# Minibinder variants against the periplasmic mercury ion-binding protein

The target is the periplasmic mercury ion-binding protein from Pseudomonadota.

Target sequence: MKILFHTALIASGLLLAGGAMAAPRTVTLEVENVSCVTCVPTVKKALSRIPGVSQVAVIDHGGMATATVTFDDEKVTPEALTQATTNAGYPSTVKGAKGSS

Starting binder sequence: SIAAMIARAAIADFRALLRDGRRKVVEIREARRAGPGGAPGAEVALERFKLQTTLDTQLDVLNDLIDAEQNPDHKRQFKEIRKELKEIIKAAQ

Predicted complex (target, then binder):
């Protein structure tokens, strides 16, 4: 098959972008009990292993942390995120996403 | 070096986790024996589930650290901790 243009196949993928409306969503979690060197990697691992999570950034604030999670909301809910960290020993709540929409 | 400081702090944190994990296993076993008929109550079962989940997550983190660690002495210490952590996980079951 002569790829009339391999670049054309990429462009065809863009034309199928009707499904691209599943844009990732971002929420911020307030995570408790973050008071150790291994706490941040643990919170990040607990969130990153969830199917549909694409990015996790954790910032330590001394005793607590904020986790900024980018995810596909067709695959995972914010409640699943808070449950995952809670089950790992790090209770969390969704910050600021509650009332804006 | 910052990398060496981070590795030493992580080793200390994991060793504290091992001490706390061993203590919690004993506490859960004693609470179970104090319960009626040796059956754990819902509160004891929840604490065991949380401990198991915490230790399993920490094991995953530790495996990543071992794979990434280039200092052989630190890598050896992480591997020793991993062996002990697996024993605690088994004892918590």
């Amino acid at each position: 098959m002569k790829i009339l243009f391999h670049t054309a196949l990429i462009a065809s993928g863009l034309l199928l972008a009707g499904g691209a409306m599943a844009a990732p969503r971002t929420v911020t979690l307030e995570v408790e009990n973050v008071s150790c060197v291994t706490c941040v990697p643990t919170v990040k691992k607990a969130l990153s292993r969830i199917p549909g999570v694409s990015q996790v950034a954790v910032i330590d604030h001394g005793g607590m942390a904020t986790a900024t999670v980018t995810f596909d909301d067709e695959k995972v809910t914010p409640e699943a995120l808070t449950q995952a960290t809670t089950n790992a020993g790090y209770p969390s709540t969704v910050k600021g996403a509650k009332g804006s929409s | 070096s910052i990398a060496a400081m981070i590795a030493r702090a992580a080793i200390a944190d994991f060793r504290a986790l091992l001490r706390d994990g061993r203590r919690k296993v004993v506490e859960i076993r004693e609470a179970r024996r104090a319960g009626p008929g040796g059956a754990p109550g819902a509160e004891v079962a929840l604490e065991r589930f949380k401990l198991q989940t915490t230790l399993d997550t920490q094991l995953d983190v530790l495996n990543d650290l071992i794979d990434a660690e280039q200092n052989p002495d630190h890598k050896r210490q992480f591997k020793e901790i991993r062996k002990e952590l697996k024993e605690i996980i088994k004892a918590a079951q």

All structures and outcomes here are computed predictions, and none has been tested experimentally.

## Variant 1: Pro36Leu

In the starting binder, which serves as the first reference, Pro36 lies in a loop with no lasting contact to the target. Replacing it with leucine leaves predicted binding about the same, so the reference stands. Leu36 does not engage the target either, which probably explains the lack of effect.

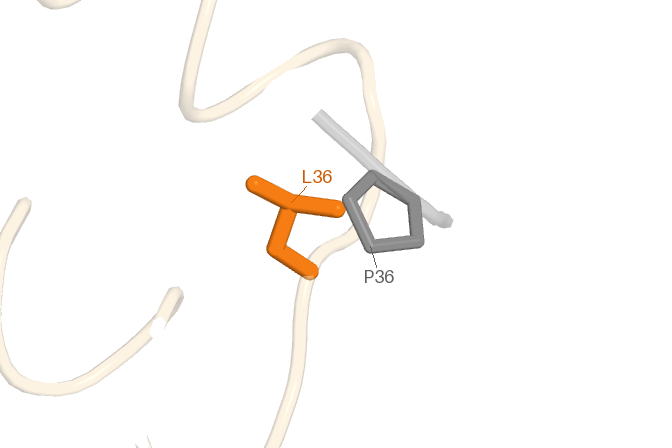
Pro36Leu, with the old side chain in gray and the new in orange; target residues, blue in other close-ups, are too distant to be drawn. Dashes in these pictures mark polar contacts in a single prediction; some don't hold up in repeat predictions, and the text doesn't count them.

## Variant 2: Lys50Gln

Binder Lys50, on helix 2, only grazes target Asn87. Glutamine brings a predicted gain, and this variant becomes the reference. Gln50 rests against Asn87 and hydrogen bonds to it. A neutral amide that can both donate and accept hydrogen bonds likely suits asparagine better than the longer, charged lysine does.

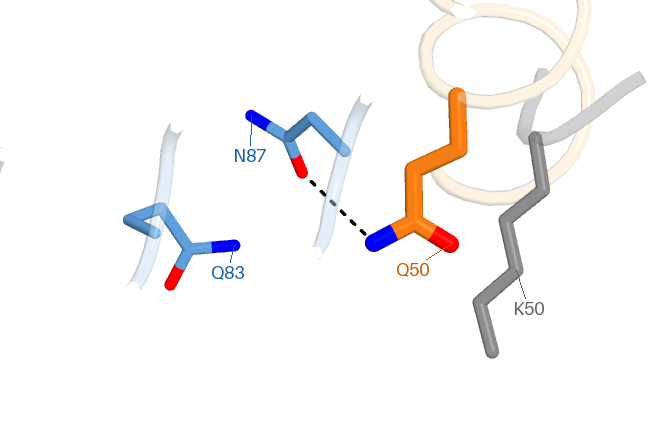
Lys50Gln with target Gln83 and Asn87.

## Variant 3: Val61Gln

Further along binder helix 2, Val61 nestles against Pro41, Thr42 and Lys45 on a target helix. With glutamine here the binder is predicted to bind far worse, and the replacement is dropped. The variant cannot be placed reliably on the target, so its contacts are unknown. A longer, polar side chain plausibly fits badly where compact valine sat.

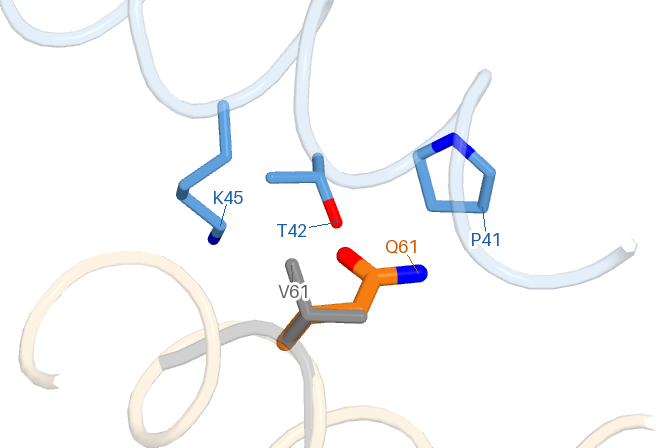
Val61Gln laid onto the reference pose, with target Pro41, Thr42 and Lys45.

## Variant 4: Thr53Ile

Isoleucine replaces Thr53 of binder helix 2, which leans on target Asn87. The result is a predicted loss, and threonine stays. Ile53 still lies against Asn87, so the contacts do not explain the difference. One possibility is that a small, hydroxyl-bearing residue is a better neighbor for the polar amide.

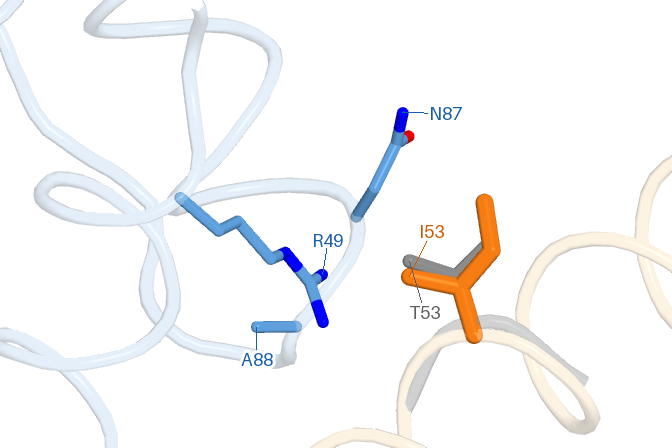
Thr53Ile with target Arg49, Asn87 and Ala88.

## Variant 5: Gln50Ala

Binder Gln50, which touches and hydrogen bonds to target Asn87, is cut back to alanine. This is predicted to impair binding severely, and the reference keeps glutamine. No dependable bound arrangement emerges. Since even lysine allowed a complex here, alanine may lack the reach to meet Asn87 as well as the means to hydrogen bond with it.

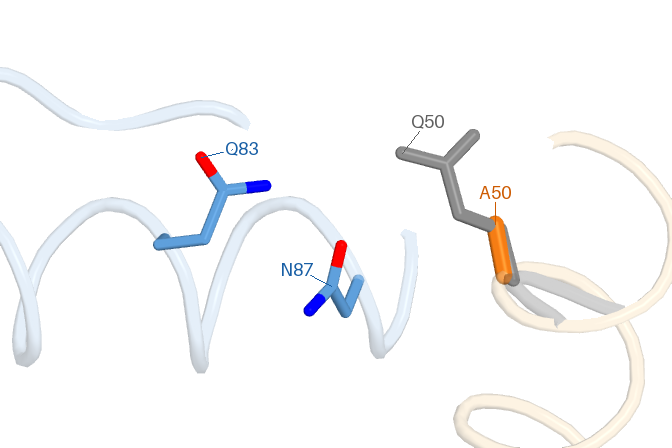
Gln50Ala laid onto the reference pose, with target Gln83 and Asn87.

## Variant 6: Thr54Tyr

On binder helix 2, Thr54 hydrogen bonds to the backbone of target Asn87 and touches Ala88. Tyrosine makes little difference to predicted binding and is not adopted. Tyr54 keeps the Ala88 contact but gives up the hydrogen bond. The ring's larger surface may compensate, or the bond may contribute little.

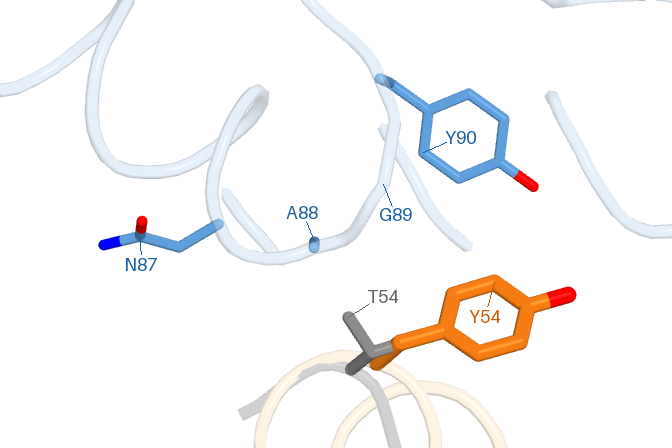
Thr54Tyr with target Asn87, Ala88, Gly89 and Tyr90.

## Variant 7: Ala10Ser

Ala10, on binder helix 1, just brushes target Val37 and Thr38. The serine variant is predicted to bind about as well as the reference, which is retained. Ser10 is equally peripheral, suggesting that either small residue will do. Nearby, binder Asp13 gains a hydrogen bond to the backbone of target Thr38, without evident benefit.

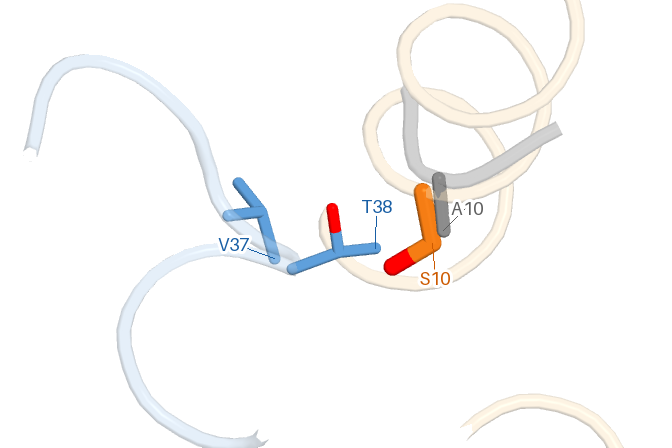
Ala10Ser with target Val37 and Thr38.

## Variant 8: Thr57Val

Thr57 of binder helix 2 sits against target Thr42, Lys45, Ala46 and Arg49, and hydrogen bonds to Arg49. Valine is predicted to improve binding and is carried forward.

Val57 keeps the same neighbors without the hydrogen bond. It has nearly threonine's shape, with a methyl in place of the hydroxyl, and probably better matches a surface formed by alanine and the carbon portions of polar side chains. Elsewhere, binder Asp13 gains a hydrogen bond to the target Thr38 backbone, while binder Gln50 loses its bond to target Asn87.

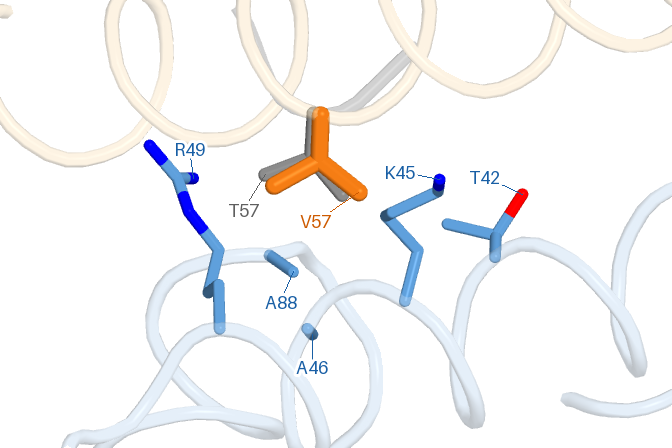
Thr57Val with target Thr42, Lys45, Ala46, Arg49 and Ala88.

## Variant 9: Leu65Phe

Binder Leu65, on helix 2, makes no consistent contact with the target. Phenylalanine yields a predicted gain and enters the reference. Phe65 reaches target Thr38, and binder Asp13 now also touches that threonine and forms a further hydrogen bond with it. The bond from binder Gln50 to target Asn87 returns. The larger ring seems to close a gap and may help the rest of the interface settle.

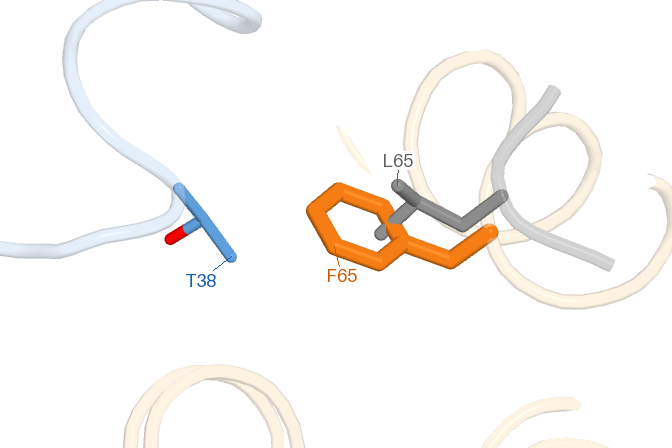
Leu65Phe with target Thr38.

## Variant 10: Phe49His

Histidine replaces Phe49, a residue of binder helix 2 in glancing contact with target Asn87. The variant is predicted to bind worse and is set aside. His49 has no sustained target contact, and neighboring Gln50 loses both its packing and its hydrogen bond with Asn87. A new salt bridge from binder Asp60 to target Arg49 does not make up the difference. The larger, less polar phenyl ring may help hold Gln50 in position.

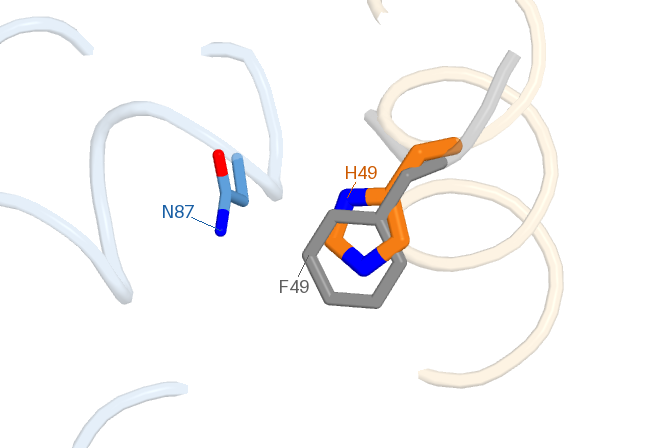
Phe49His with target Asn87.

## Variant 11: Val61Ala

Binder Val61, seated against target Pro41, Thr42 and Lys45, is shortened to alanine. The predicted loss is large, and valine remains. Ala61 scarcely reaches those residues. Hydrogen bonds from binder Asp13 to target Thr38 and from binder Gln58 to target Thr42 also disappear, although binder Asp60 gains a salt bridge to target Arg49. Together with the glutamine result, this suggests that the site needs a nonpolar side chain large enough to fill it.

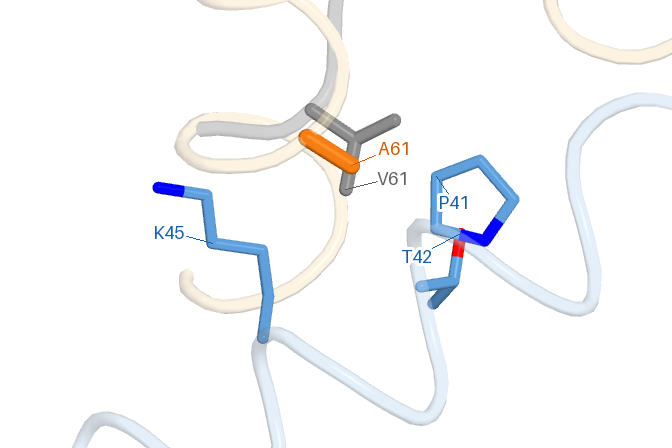
Val61Ala with target Pro41, Thr42 and Lys45.

## Variant 12: Asp60Glu

Asp60 on binder helix 2 lies alongside target Lys45. Lengthening it to glutamate is predicted to improve binding, and the variant takes over as the reference. Glu60 preserves the Lys45 contact and adds a salt bridge to target Arg49. Aspartate made that bridge in variants that lost other contacts, so the extra methylene probably lets the carboxylate reach the arginine with the rest of the interface intact.

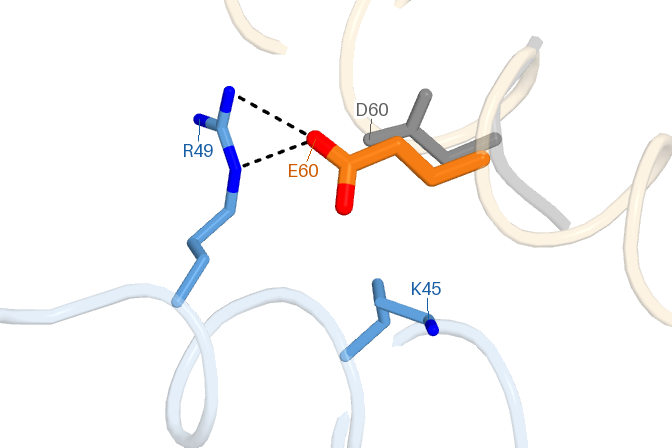
Asp60Glu with target Lys45 and Arg49.

## Variant 13: Gln58Asn

Binder Gln58, on helix 2, hydrogen bonds to target Thr42. With the shorter asparagine, the design is predicted to bind better and becomes the reference. Asn58 loses the bond and only skims Thr42, while binder Val57 packs more consistently against that residue. The shorter amide may leave room for closer packing, though the contacts offer only a partial explanation.

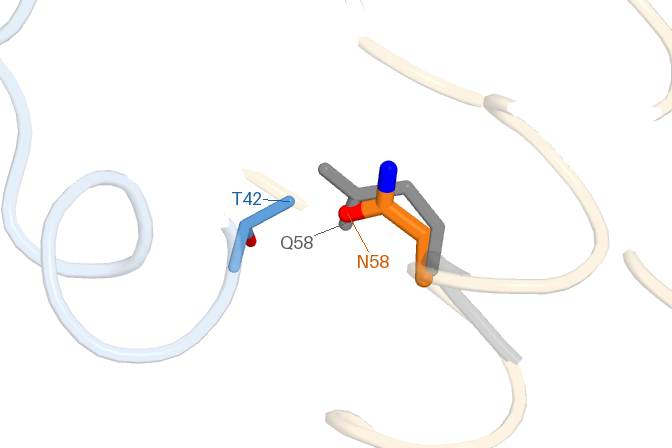
Gln58Asn with target Thr42.

## Variant 14: Val57Glu

Glutamate replaces binder Val57, which is surrounded by target Thr42, Lys45, Ala46 and Arg49. A large predicted loss follows, so the reference is unchanged. The modelled complex is too uncertain to read contacts from. Despite the positive charges nearby, this position probably lies too close against the target for a long side chain whose carboxylate would have to shed water.

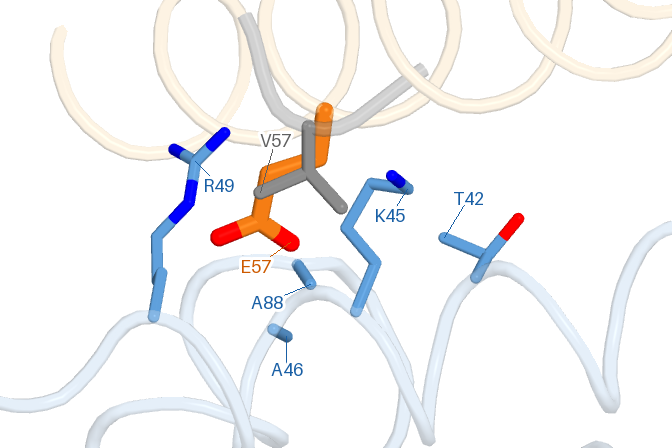
Val57Glu with target Thr42, Lys45, Ala46, Arg49 and Ala88.

## Variant 15: Asp13Gly

From binder helix 1, Asp13 touches target Cys36 and Thr38, and hydrogen bonds to the backbone of Val37 and Thr38 and to the Thr38 side chain. Glycine is predicted to impair binding and is not kept. Gly13 maintains none of these contacts. The carboxylate likely anchors the spot where a target loop enters a helix, and glycine may also make the binder's own helix less stable.

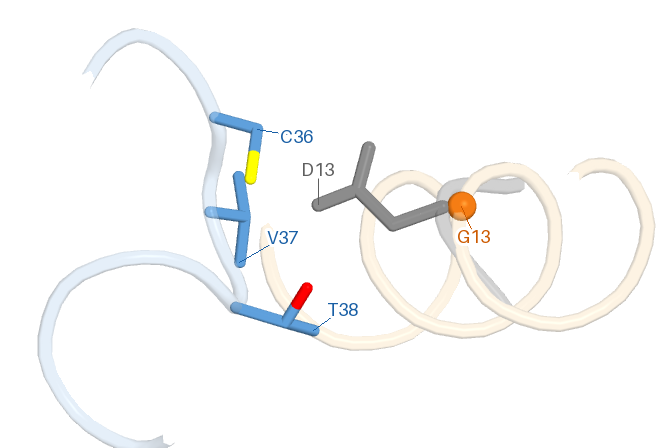
Asp13Gly with target Cys36, Val37 and Thr38.

## Variant 16: Val61Tyr

Tyrosine takes the place of binder Val61, which contacts target Pro41, Thr42 and Lys45. This variant is predicted to bind much worse and is discarded. It finds no trustworthy position on the target, plausibly because the ring is too bulky. With alanine and glutamine also strongly disfavored, the site appears to select for valine's size and nonpolar character.

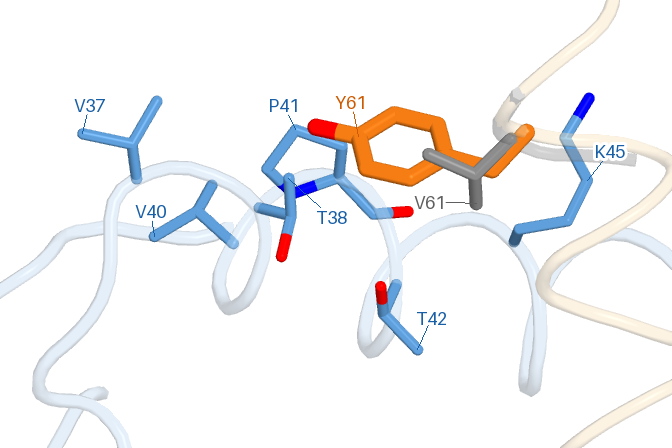
Val61Tyr laid onto the reference pose, with target Val37, Thr38, Val40, Pro41, Thr42 and Lys45.

## Variant 17: Phe49Tyr

In the current reference, binder Phe49 rests against target Asn87. Replacing it with tyrosine leaves predicted binding essentially level, and phenylalanine stays. Tyr49 touches Asn87 more lightly. Given the loss with histidine, a six-membered aromatic ring may matter more here than the closeness of that contact.

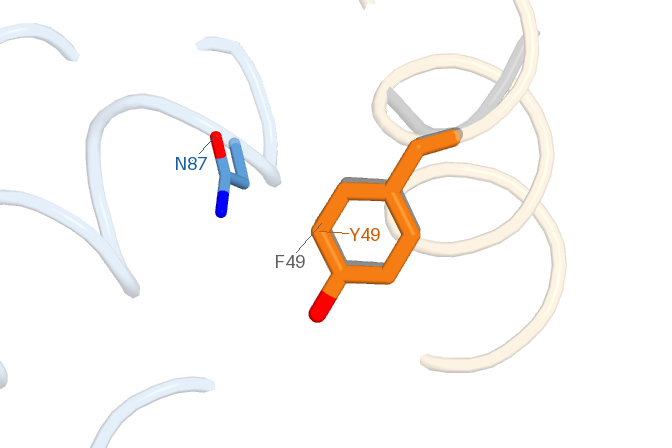
Phe49Tyr with target Asn87.

## Final design: Lys50Gln/Thr57Val/Gln58Asn/Asp60Glu/Leu65Phe

Variant 13 is the best of the series. It is predicted to bind far better than the starting design, and its interface is modelled with confidence.

Final binder sequence: SIAAMIARAAIADFRALLRDGRRKVVEIREARRAGPGGAPGAEVALERFQLQTTLDVNLEVLNDFIDAEQNPDHKRQFKEIRKELKEIIKAAQ

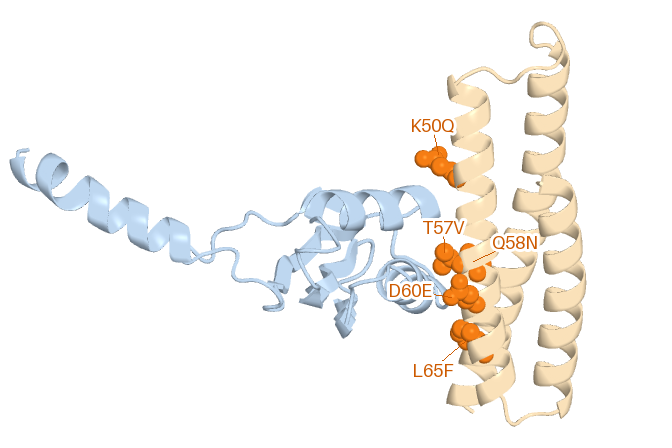
The final complex, with the target in pale blue, the binder in pale orange and side chains that differ from the start as orange spheres.

## What this target wants from a binder

The predictions favor compact, nonpolar side chains at binder positions 57 and 61, facing the target helix from Pro41 to Arg49. Valine is the best residue tried at both. Acidic residues suit the flanks of this patch, where binder Glu60 pairs with target Arg49 and binder Asp64, which was not varied, pairs with target Lys45. At binder position 58, asparagine is preferred to glutamine even at the cost of a hydrogen bond.

At one end of the interface, the predictions favor binder Asp13 for hydrogen bonding to target Val37 and Thr38, and binder Phe65, whose ring covers target Thr38 and Pro41 in the final complex. At the other end, target Asn87 is best met by the binder's Gln50 amide, with Thr53 and either phenylalanine or tyrosine at position 49 beside it. Binder positions 10, 36 and 54 each tolerate the one replacement tried.

The largest predicted losses mark what to avoid most in the binder: alanine, glutamine or tyrosine at 61, glutamate at 57, and alanine at 50. Glycine at 13, histidine at 49 and isoleucine at 53 carry smaller but clear predicted costs.